# Mutating a minibinder against an amidinotransferase

Target amidinotransferase sequence: MNDIWGLEPSARSEYGSLEQALVHEPGDEFNSVVDPDAWNWDGLPRQEKAAKEHRSLVEELESNGVEVLTLEGVTESLAESLFVRDVGFAIGGGIVVGKMVEETRHGEERRLSERMTELGAPIYHTVHGDGGFEAGNMVWIDRDTVAIGRSQTTNAAGIRQVRTVLETFGVEVIEVPIFGSTESTGQTHLALVFSMVAPDLALVYSEAVPPEFLDMLHDRGIETISVPMREQRNRATSTIVVDPGTVLLPSGNHRVRAALTDRGFHVIELSLREIRKAGGGPKGLVLPSSRTVTGE

Starting binder sequence: MKEEIRKMVKEYNKAYQEGDFEEAEAIARKYVKELKGSISLEELLRIAKEIAKEDPELDDVDWFLLEDLIEFAWEEA

Predicted starting complex, target first:
Amino acid sequence: MNDIWGLEPSARSEYGSLEQALVHEPGDEFNSVVDPDAWNWDGLPRQEKAAKEHRSLVEELESNGVEVLTLEGVTESLAESLFVRDVGFAIGGGIVVGKMVEETRHGEERRLSERMTELGAPIYHTVHGDGGFEAGNMVWIDRDTVAIGRSQTTNAAGIRQVRTVLETFGVEVIEVPIFGSTESTGQTHLALVFSMVAPDLALVYSEAVPPEFLDMLHDRGIETISVPMREQRNRATSTIVVDPGTVLLPSGNHRVRAALTDRGFHVIELSLREIRKAGGGPKGLVLPSSRTVTGE
Amino acid sequence: MKEEIRKMVKEYNKAYQEGDFEEAEAIARKYVKELKGSISLEELLRIAKEIAKEDPELDDVDWFLLEDLIEFAWEEA
């Protein structure tokens, strides 16, 4: 326990045991969207059903030993606050807070900063100025290497600010341009098109990333499972590893589920029908605040 | 034909809404296997969609998922 701080957040792995996570159950702010097209949503989610889906996710996390913290105090106009992963990340006993690029999300940064400070976590950096950084573009390759997507939601100036912090922890940043602009396949954030599920295994929507990124994964001994477009639209790439070999996957992704079970994974399925309308998947619902580095 | 497809949609949706995802898949596979010799995939999908739209008790069917599952089961049959 930190004598001055209550939390010591650090999550620099996508596939170690998830110990602690921050979430936000969609509340009244989720109803503030009247025109789904203006928000790039695929319809208007029914808030009460979306909240039930979110509670099922929380129940699965808790039953798998994850301590769940809640964001609370969300501003009524910030309808996408449930996608907490996008707002920041944890490393080295503290938090780095992004700067949301999409106008509808401006202000989510402040609530994350306030909440993490209330919970006893120091803030190492808040992206500012001309930097844009949505942490949904961050995917850890291993303890010392992170991929950061260059997309419409994260710019070079934002990546430079984040790289400076990460380098103090010995982390190499690999910038990954994301191809295309189709919201239905999640090409706004790297974590929606690429997911590490084990030190040597990744899910990837190959059409969204450069071939040299796939080559880099191969050169590191990482096998890729190519996600077909139909299942990508159902967010099959948006997985959460709760413990080595145990993966949360949205229900209805039969091909990805089979590929994982054939490799010995225990797959936990969740219905996210209403939440999917808002464009994200389960990975975006969870900001890991503590995760082990090694698969155990 | 339409009545059998209605049974498929109703049984699938009941299992899915109860969180029995493996059972929901098994139901669709069973019906699709039986129907494949009697109907085209295009006609099966059209009728299933019509049933999901017209029945008020099926207003919570996730057509995006059911459509893909029918196609997946068809490929396997």

Nothing here was measured: all structures and outcomes are computational predictions.

## Step 1: Phe64Asp, Leu65Tyr and Asp68Gln

In the binder's fourth helix, Phe64 rested against target Arg233, Asn234 and Arg276, and Leu65 against Asn234. Binder Asp68 touched target Arg230 and formed a salt bridge with Arg255, close to the like-charged Glu231.

Together, the mutations were predicted to be severely damaging, and the starting design remained the parent sequence. The variant could not be placed reliably on the target. Losing the phenylalanine's packing may have contributed, but no mutation was isolated.

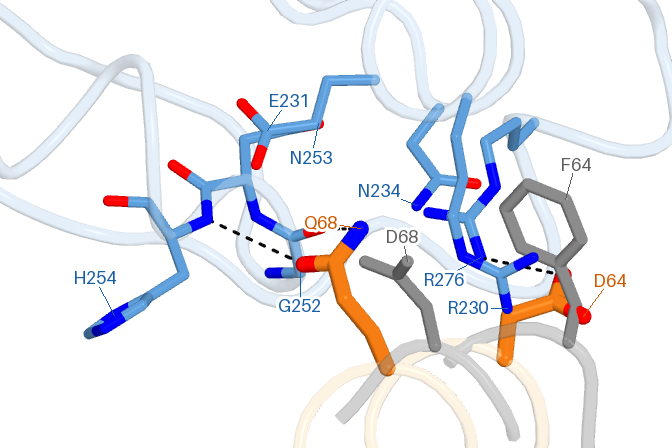
Asp68Gln and Phe64Asp, with old side chains in gray, new ones in orange, and target residues including Arg230, Glu231 and Asn234 in blue. The close-ups each come from a single predicted structure, whose polar contacts are dashed; only those that persist from model to model count as bonds in the text.

## Step 2: Glu22Gln

Glu22, in the binder's second helix, formed a salt bridge with target Arg257. The predicted effect of the neutral amide was positive, and Gln22 entered the parent sequence. It lay against Arg257 and hydrogen-bonded to it, although that exchange does not clearly explain the gain.

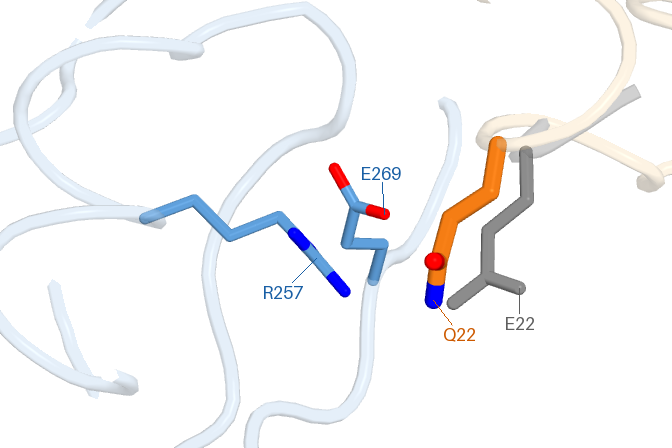
Glu22Gln beside target Arg257 and Glu269.

## Step 3: Glu25Asn

One turn along, binder Glu25 touched target His254 and hydrogen-bonded to it. Asparagine was predicted to be tolerated, with no gain, and was not kept. The shorter side chain hardly reached His254, suggesting that this hydrogen bond was dispensable.

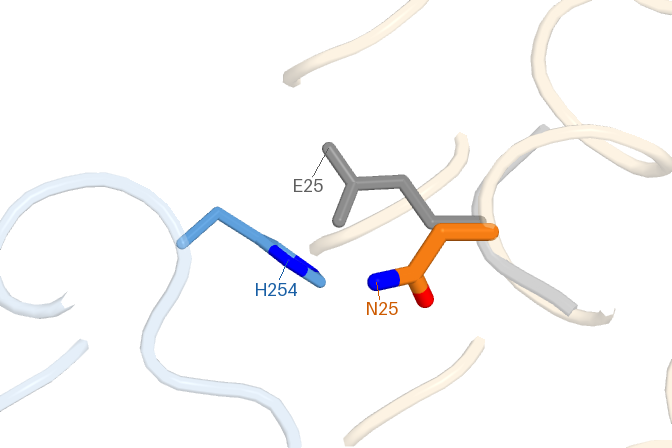
Glu25Asn with target His254.

## Step 4: Glu25Tyr

The same glutamate against target His254 was next replaced by an aromatic residue. The predicted effect was neutral, so Glu25 stayed. The tyrosine contacted target His254 and Glu269, with hydrogen bonds to Glu269 and the Gly252 backbone. Losses elsewhere may have offset these: binder Tyr16 gave up its hydrogen bond to target Ser271, and binder Phe64 its packing against Arg276.

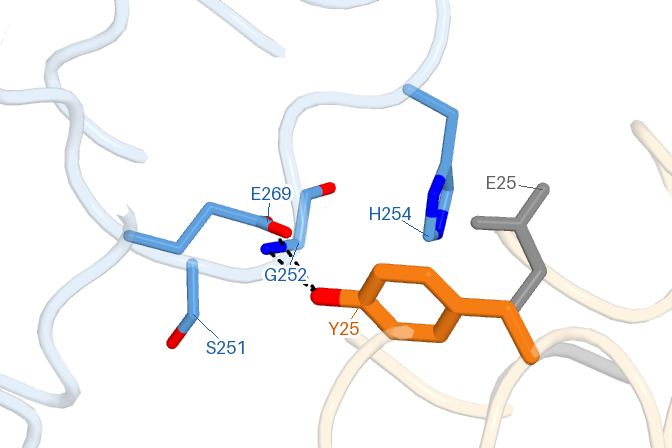
Glu25Tyr among target Ser251, Gly252, His254 and Glu269.

## Step 5: Asp68Tyr

In the parent sequence, binder Asp68 formed salt bridges with target Arg230 and Arg255 but also sat near Glu231. Tyrosine was predicted to be highly advantageous and was carried forward.

Its ring lay against target Arg230, Glu231 and His254, and it hydrogen-bonded to Glu231, while binder Leu65 loosened from target Asn234. Turning a repulsive neighbour into a hydrogen-bond partner, with added packing, probably outweighed the lost salt bridges. Nearby arginines do not necessarily make an acid the best choice.

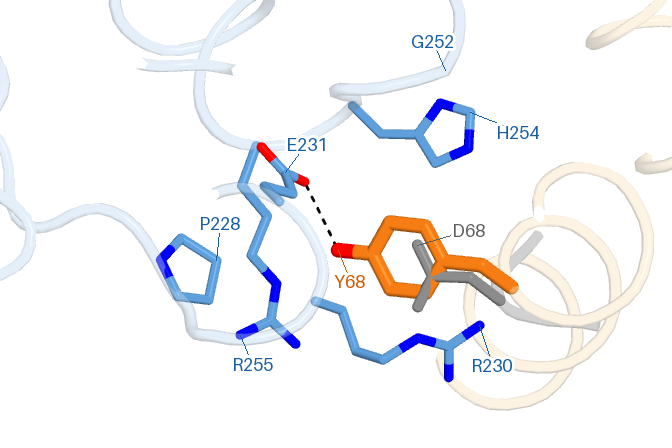
Asp68Tyr with target Arg230, Glu231, His254 and Arg255.

## Step 6: Asp59Glu

Asp59, in a binder loop, only grazed target Arg46 and Arg273. Lengthening it by one methylene was predicted to be tolerated, and the parent sequence was unchanged. Glu59 made just marginal contact with Arg273, so its extra reach apparently found no partner here.

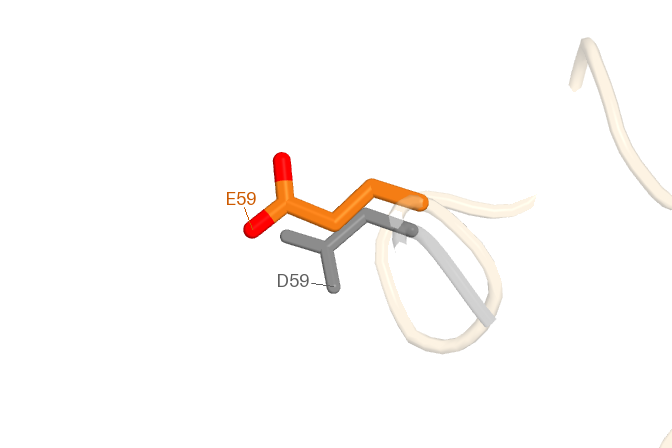
Asp59Glu, with no target residue near enough to be drawn.

## Step 7: Leu65Asn

Binder Leu65 now lay loosely beside target Asn234, Ser251, Gly252 and Arg276. Asparagine had a neutral predicted effect and was not adopted. It hydrogen-bonded to Asn234 and the Ser251 backbone.

Binder Asp59 and Phe64 gained contacts with target Arg46 and Arg230, respectively, but binder Asp60 lost its backbone hydrogen bond to Arg273, and Glu71 its salt bridge to Arg230. These changes may have cancelled out, especially as an amide must shed water to form new bonds.

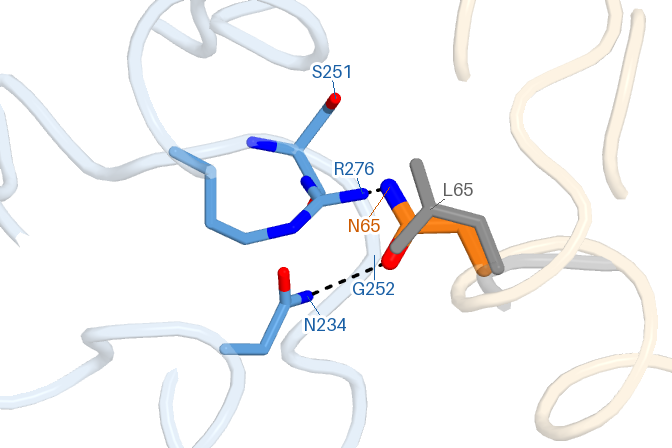
Leu65Asn near target Asn234, Ser251, Gly252 and Arg276.

## Step 8: Phe21Lys, Glu25Asn and Leu65Ser

Phe21, in the binder's second helix, nestled against target Ser251, Glu269, Leu270 and Ser271. Binder Glu25 engaged target His254 and Arg257, while Leu65 made only glancing contacts.

The predicted effect was strongly negative, and the set was discarded. No dependable binding arrangement emerged. Since Glu25Asn alone had been tolerated, suspicion fell on the other two, particularly the exchange of a well-packed ring for a flexible, charged chain.

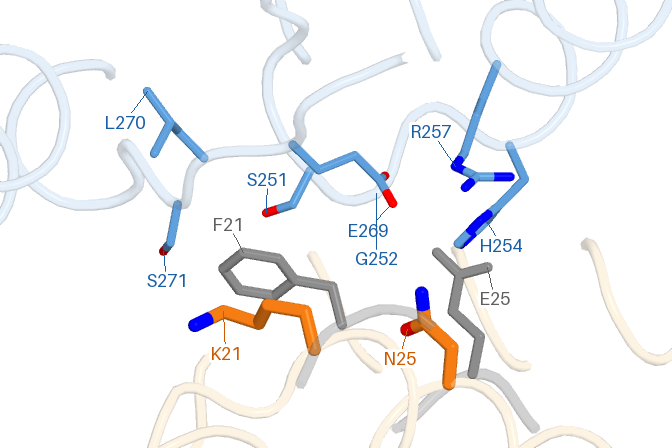
Phe21Lys and Glu25Asn with target Ser251, His254, Arg257, Glu269, Leu270 and Ser271.

## Step 9: Tyr68Phe

This mutation removed the hydroxyl from binder Tyr68, which hydrogen-bonded to target Glu231 and also touched Arg230 and His254. It was predicted to be very damaging, so tyrosine stayed. Phenylalanine preserved the packing against all three residues but could not form the hydrogen bond, which pointed to the hydroxyl as a major contributor.

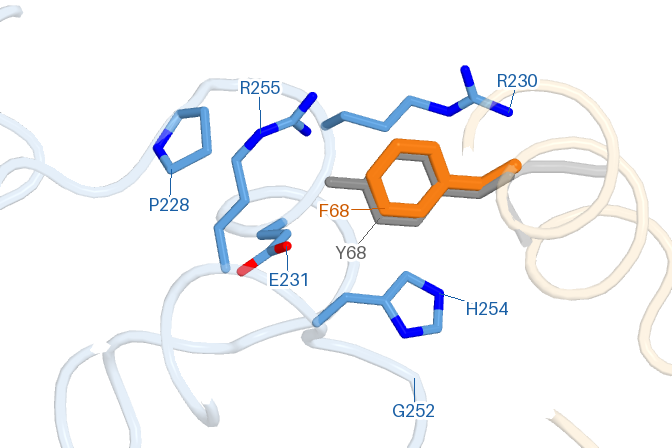
Tyr68Phe beside target Arg230, Glu231 and His254.

## Step 10: Val61Leu, Leu69Gly and Phe72Leu

Val61, in the binder loop, made a backbone hydrogen bond to target Arg273. In the fourth helix, binder Leu69 and Phe72 both leaned on target His254, with Phe72 also reaching Arg255. The combination had a large negative predicted effect and was dropped.

Leu61 touched target Arg273 and Arg276 without that backbone bond, Gly69 scarcely met His254, and Leu72 kept only His254. Binder Tyr16 lost its hold on target Ser271, and Asp60 its bond to Arg273, although binder Glu57 and Asp59 picked up target Arg46. Glycine was a plausible culprit, since it removes packing and destabilizes helices, but it was not tested alone.

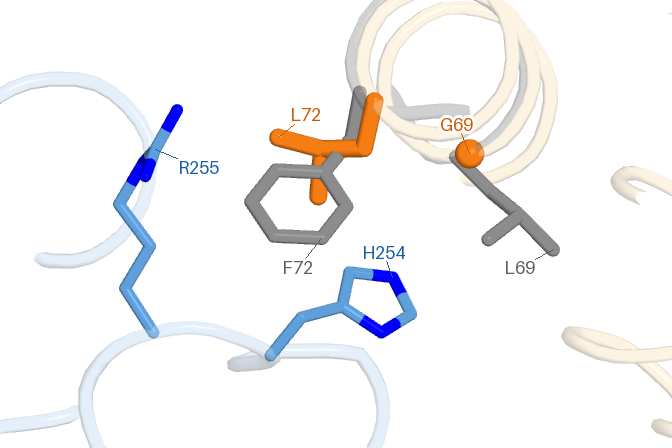
Phe72Leu and Leu69Gly with target His254 and Arg255.

## Step 11: Tyr68Gln

Binder Tyr68, set against target Arg230, Glu231 and His254, was exchanged for a polar residue without a ring. Glutamine was predicted to be highly damaging and was rejected. It retained only the Arg230 contact, though binder Leu65 regained target Asn234. Taken with step 9, this suggested that the site needed both a ring and a donor held within reach of Glu231.

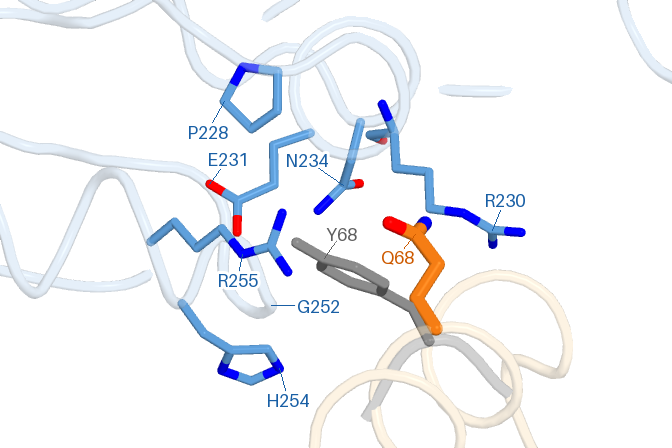
Tyr68Gln among target Arg230, Glu231, Asn234 and His254.

## Step 12: Ala15Lys, Asp59Glu and Phe72Leu

Ala15, in the binder's first helix, had no consistent target contact. Binder Asp59 brushed target Arg46 and Arg273, and Phe72 covered target His254 and Arg255. The trio was predicted to be advantageous, and all three joined the parent sequence.

Lys15 still had no steady partner, Glu59 formed salt bridges with target Arg46 and Lys49, and Leu72 held His254. Binder Leu65 also settled against target Asn234. The salt bridges offered a tempting explanation, but Asp59Glu alone had been neutral, so no single mutation could be credited.

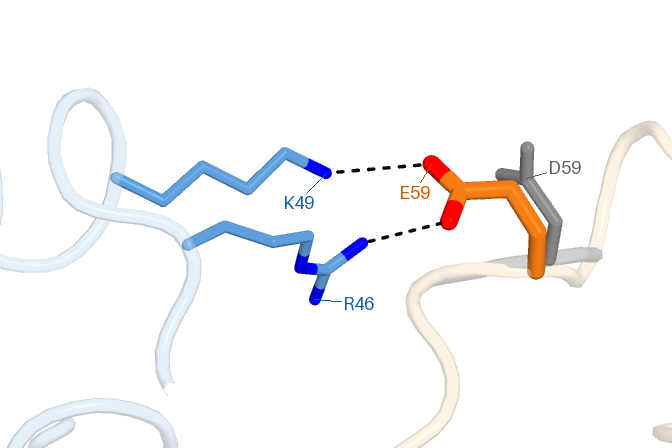
Asp59Glu with target Arg46 and Lys49.

## Step 13: Gln22Glu

By now, binder Gln22 only skimmed target Arg257 and Glu269. Restoring glutamate was predicted to be tolerated, and Gln22 was retained. Glu22 made no lasting contact, and binder Tyr16 lost its packing against target Ser251. The benefit in step 2 apparently depended on the surrounding sequence.

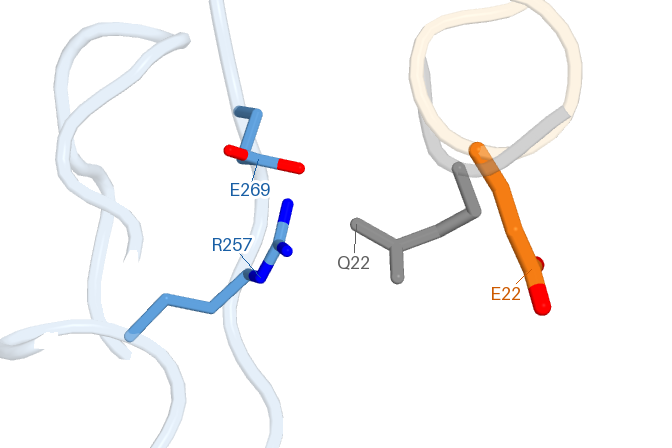
Gln22Glu near target Arg257 and Glu269.

## Step 14: Phe21Met

Binder Phe21 spanned target Ser251, Glu269, Leu270 and Ser271. The predicted effect of methionine was sharply negative, leaving phenylalanine in place. Met21 reached both serines but lost the strand residues Glu269 and Leu270, while binder Leu65 slipped from target Asn234. Hydrophobicity alone seemed insufficient, probably because a flexible chain could not cover this patch as a broad, rigid ring did.

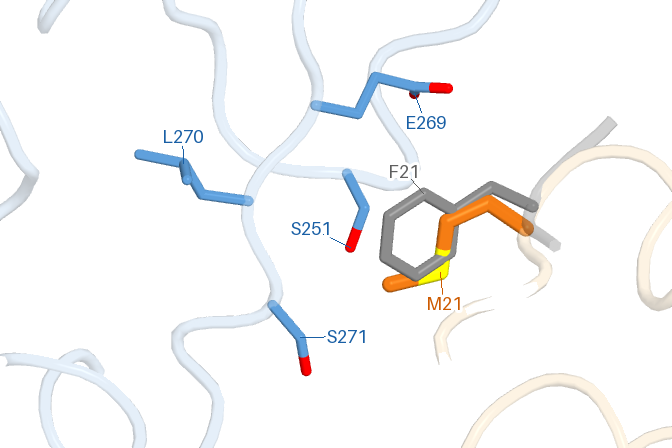
Phe21Met with target Ser251, Glu269, Leu270 and Ser271.

## Step 15: Arg29His

Arg29, in the binder's second helix, made faint contact with target His254. Histidine was predicted to be tolerated but was not taken forward. It had no stable target contact, consistent with a peripheral position.

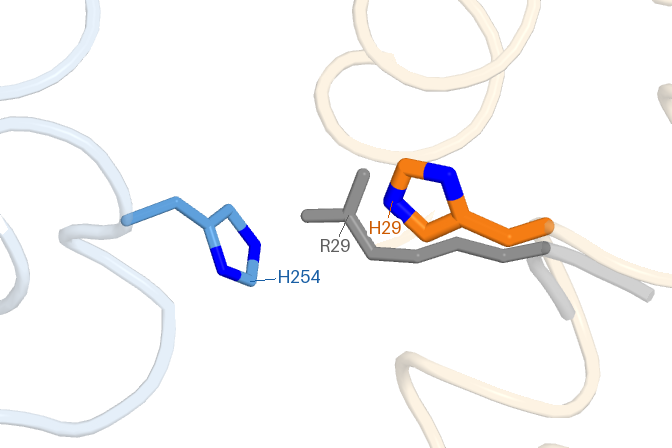
Arg29His near target His254.

## Step 16: Val61Leu, Leu65Lys and Trp74His

Binder Val61 had its backbone bond to target Arg273, and Leu65 lay against target Asn234 and Gly252. Trp74, in the binder's fourth helix, had no regular partner on the target. These mutations were predicted to be damaging, and none was kept.

Leu61 preserved the backbone bond, and His74 remained unengaged. Lys65 touched target Asn234 and Ser251 and hydrogen-bonded to Ser251 and the Ser271 backbone, but brought positive charge near Arg276. Binder Asp60 gained a salt bridge to target Arg46, while Tyr16 lost packing against Ser251. Repulsion may have outweighed the new bonds, though the other two mutations could also have contributed.

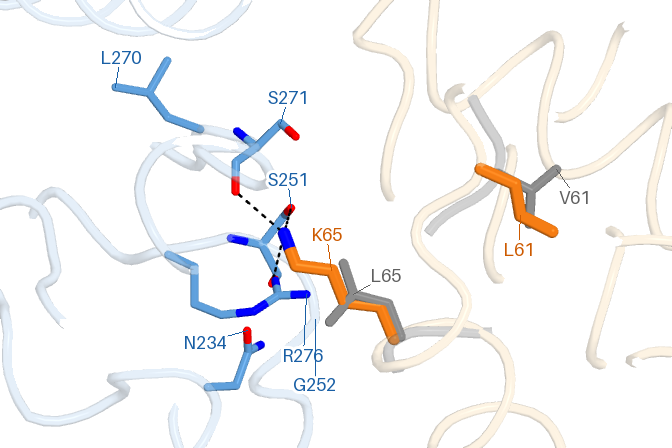
Leu65Lys and Val61Leu among target Asn234, Ser251, Ser271 and Arg276.

## Step 17: Glu59Ile

Binder Glu59 paired with target Arg46 and Lys49. Isoleucine had a neutral predicted effect, and the parent sequence stood. Ile59 lost both salt bridges and merely grazed target Arg273, while binder Tyr16 lost packing against target Ser251. The bridges therefore seemed to add little, as is common for charge pairs that compete with water.

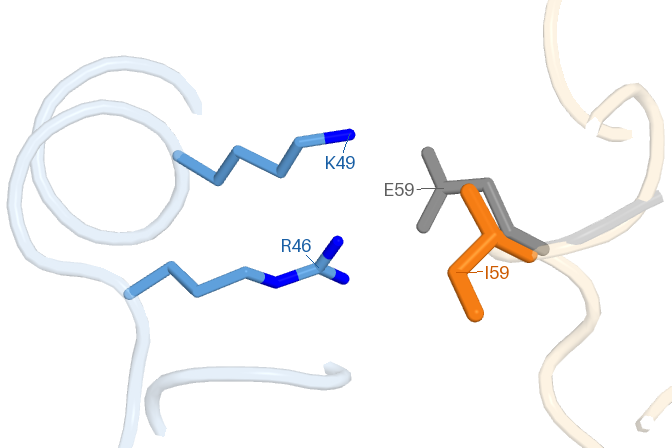
Glu59Ile beside target Arg46 and Lys49.

## The resulting design and what the target favors

The best design carried Ala15Lys, Glu22Gln, Asp59Glu, Asp68Tyr and Phe72Leu. Their combined predicted effect was strongly positive relative to the start, and the interface was modelled with confidence.

Final binder sequence: MKEEIRKMVKEYNKKYQEGDFQEAEAIARKYVKELKGSISLEELLRIAKEIAKEDPELEDVDWFLLEYLIELAWEEA

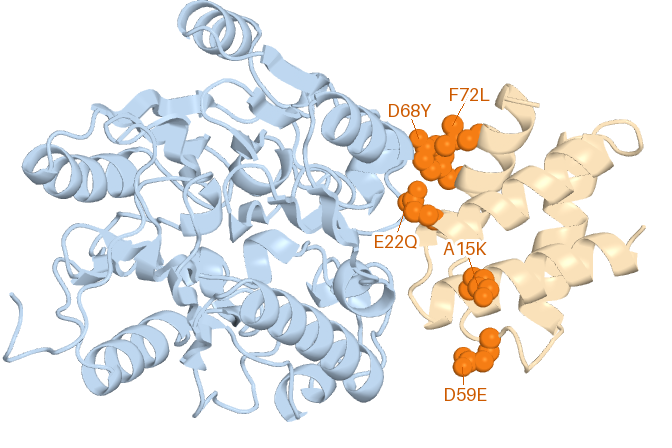
The final complex, with the target in pale blue, the binder in pale orange and side chains that differ from the start as orange spheres.

The predictions favor two aromatic anchors on the binder: phenylalanine at 21, covering target Ser251 and Glu269 through Ser271, and tyrosine at 68, lying against target Arg230 and His254 while hydrogen-bonding to Glu231.

Around these, the favored design has hydrophobic side chains at binder positions 64 and 65 against target Asn234, and at 69 and 72 against His254, although 65 also accepts asparagine. Binder Tyr16 bonds to target Ser251 and Ser271, and the backbone at binder positions 60 and 61 holds Arg273. Binder Asp62, Glu71 and Glu75 pair with target Arg276, Arg230 and Arg255, respectively. Apart from 65, none of these supporting positions was changed alone, so their individual importance is less certain. Binder positions 22, 25, 29 and 59 allow some variation.

The predictions argue against removing the ring at binder position 21, or either the ring or the hydroxyl at 68. More tentatively, because the evidence comes from combined mutations, they disfavor aspartate at 64, glycine at 69 and a positive charge at 65 beside target Arg276.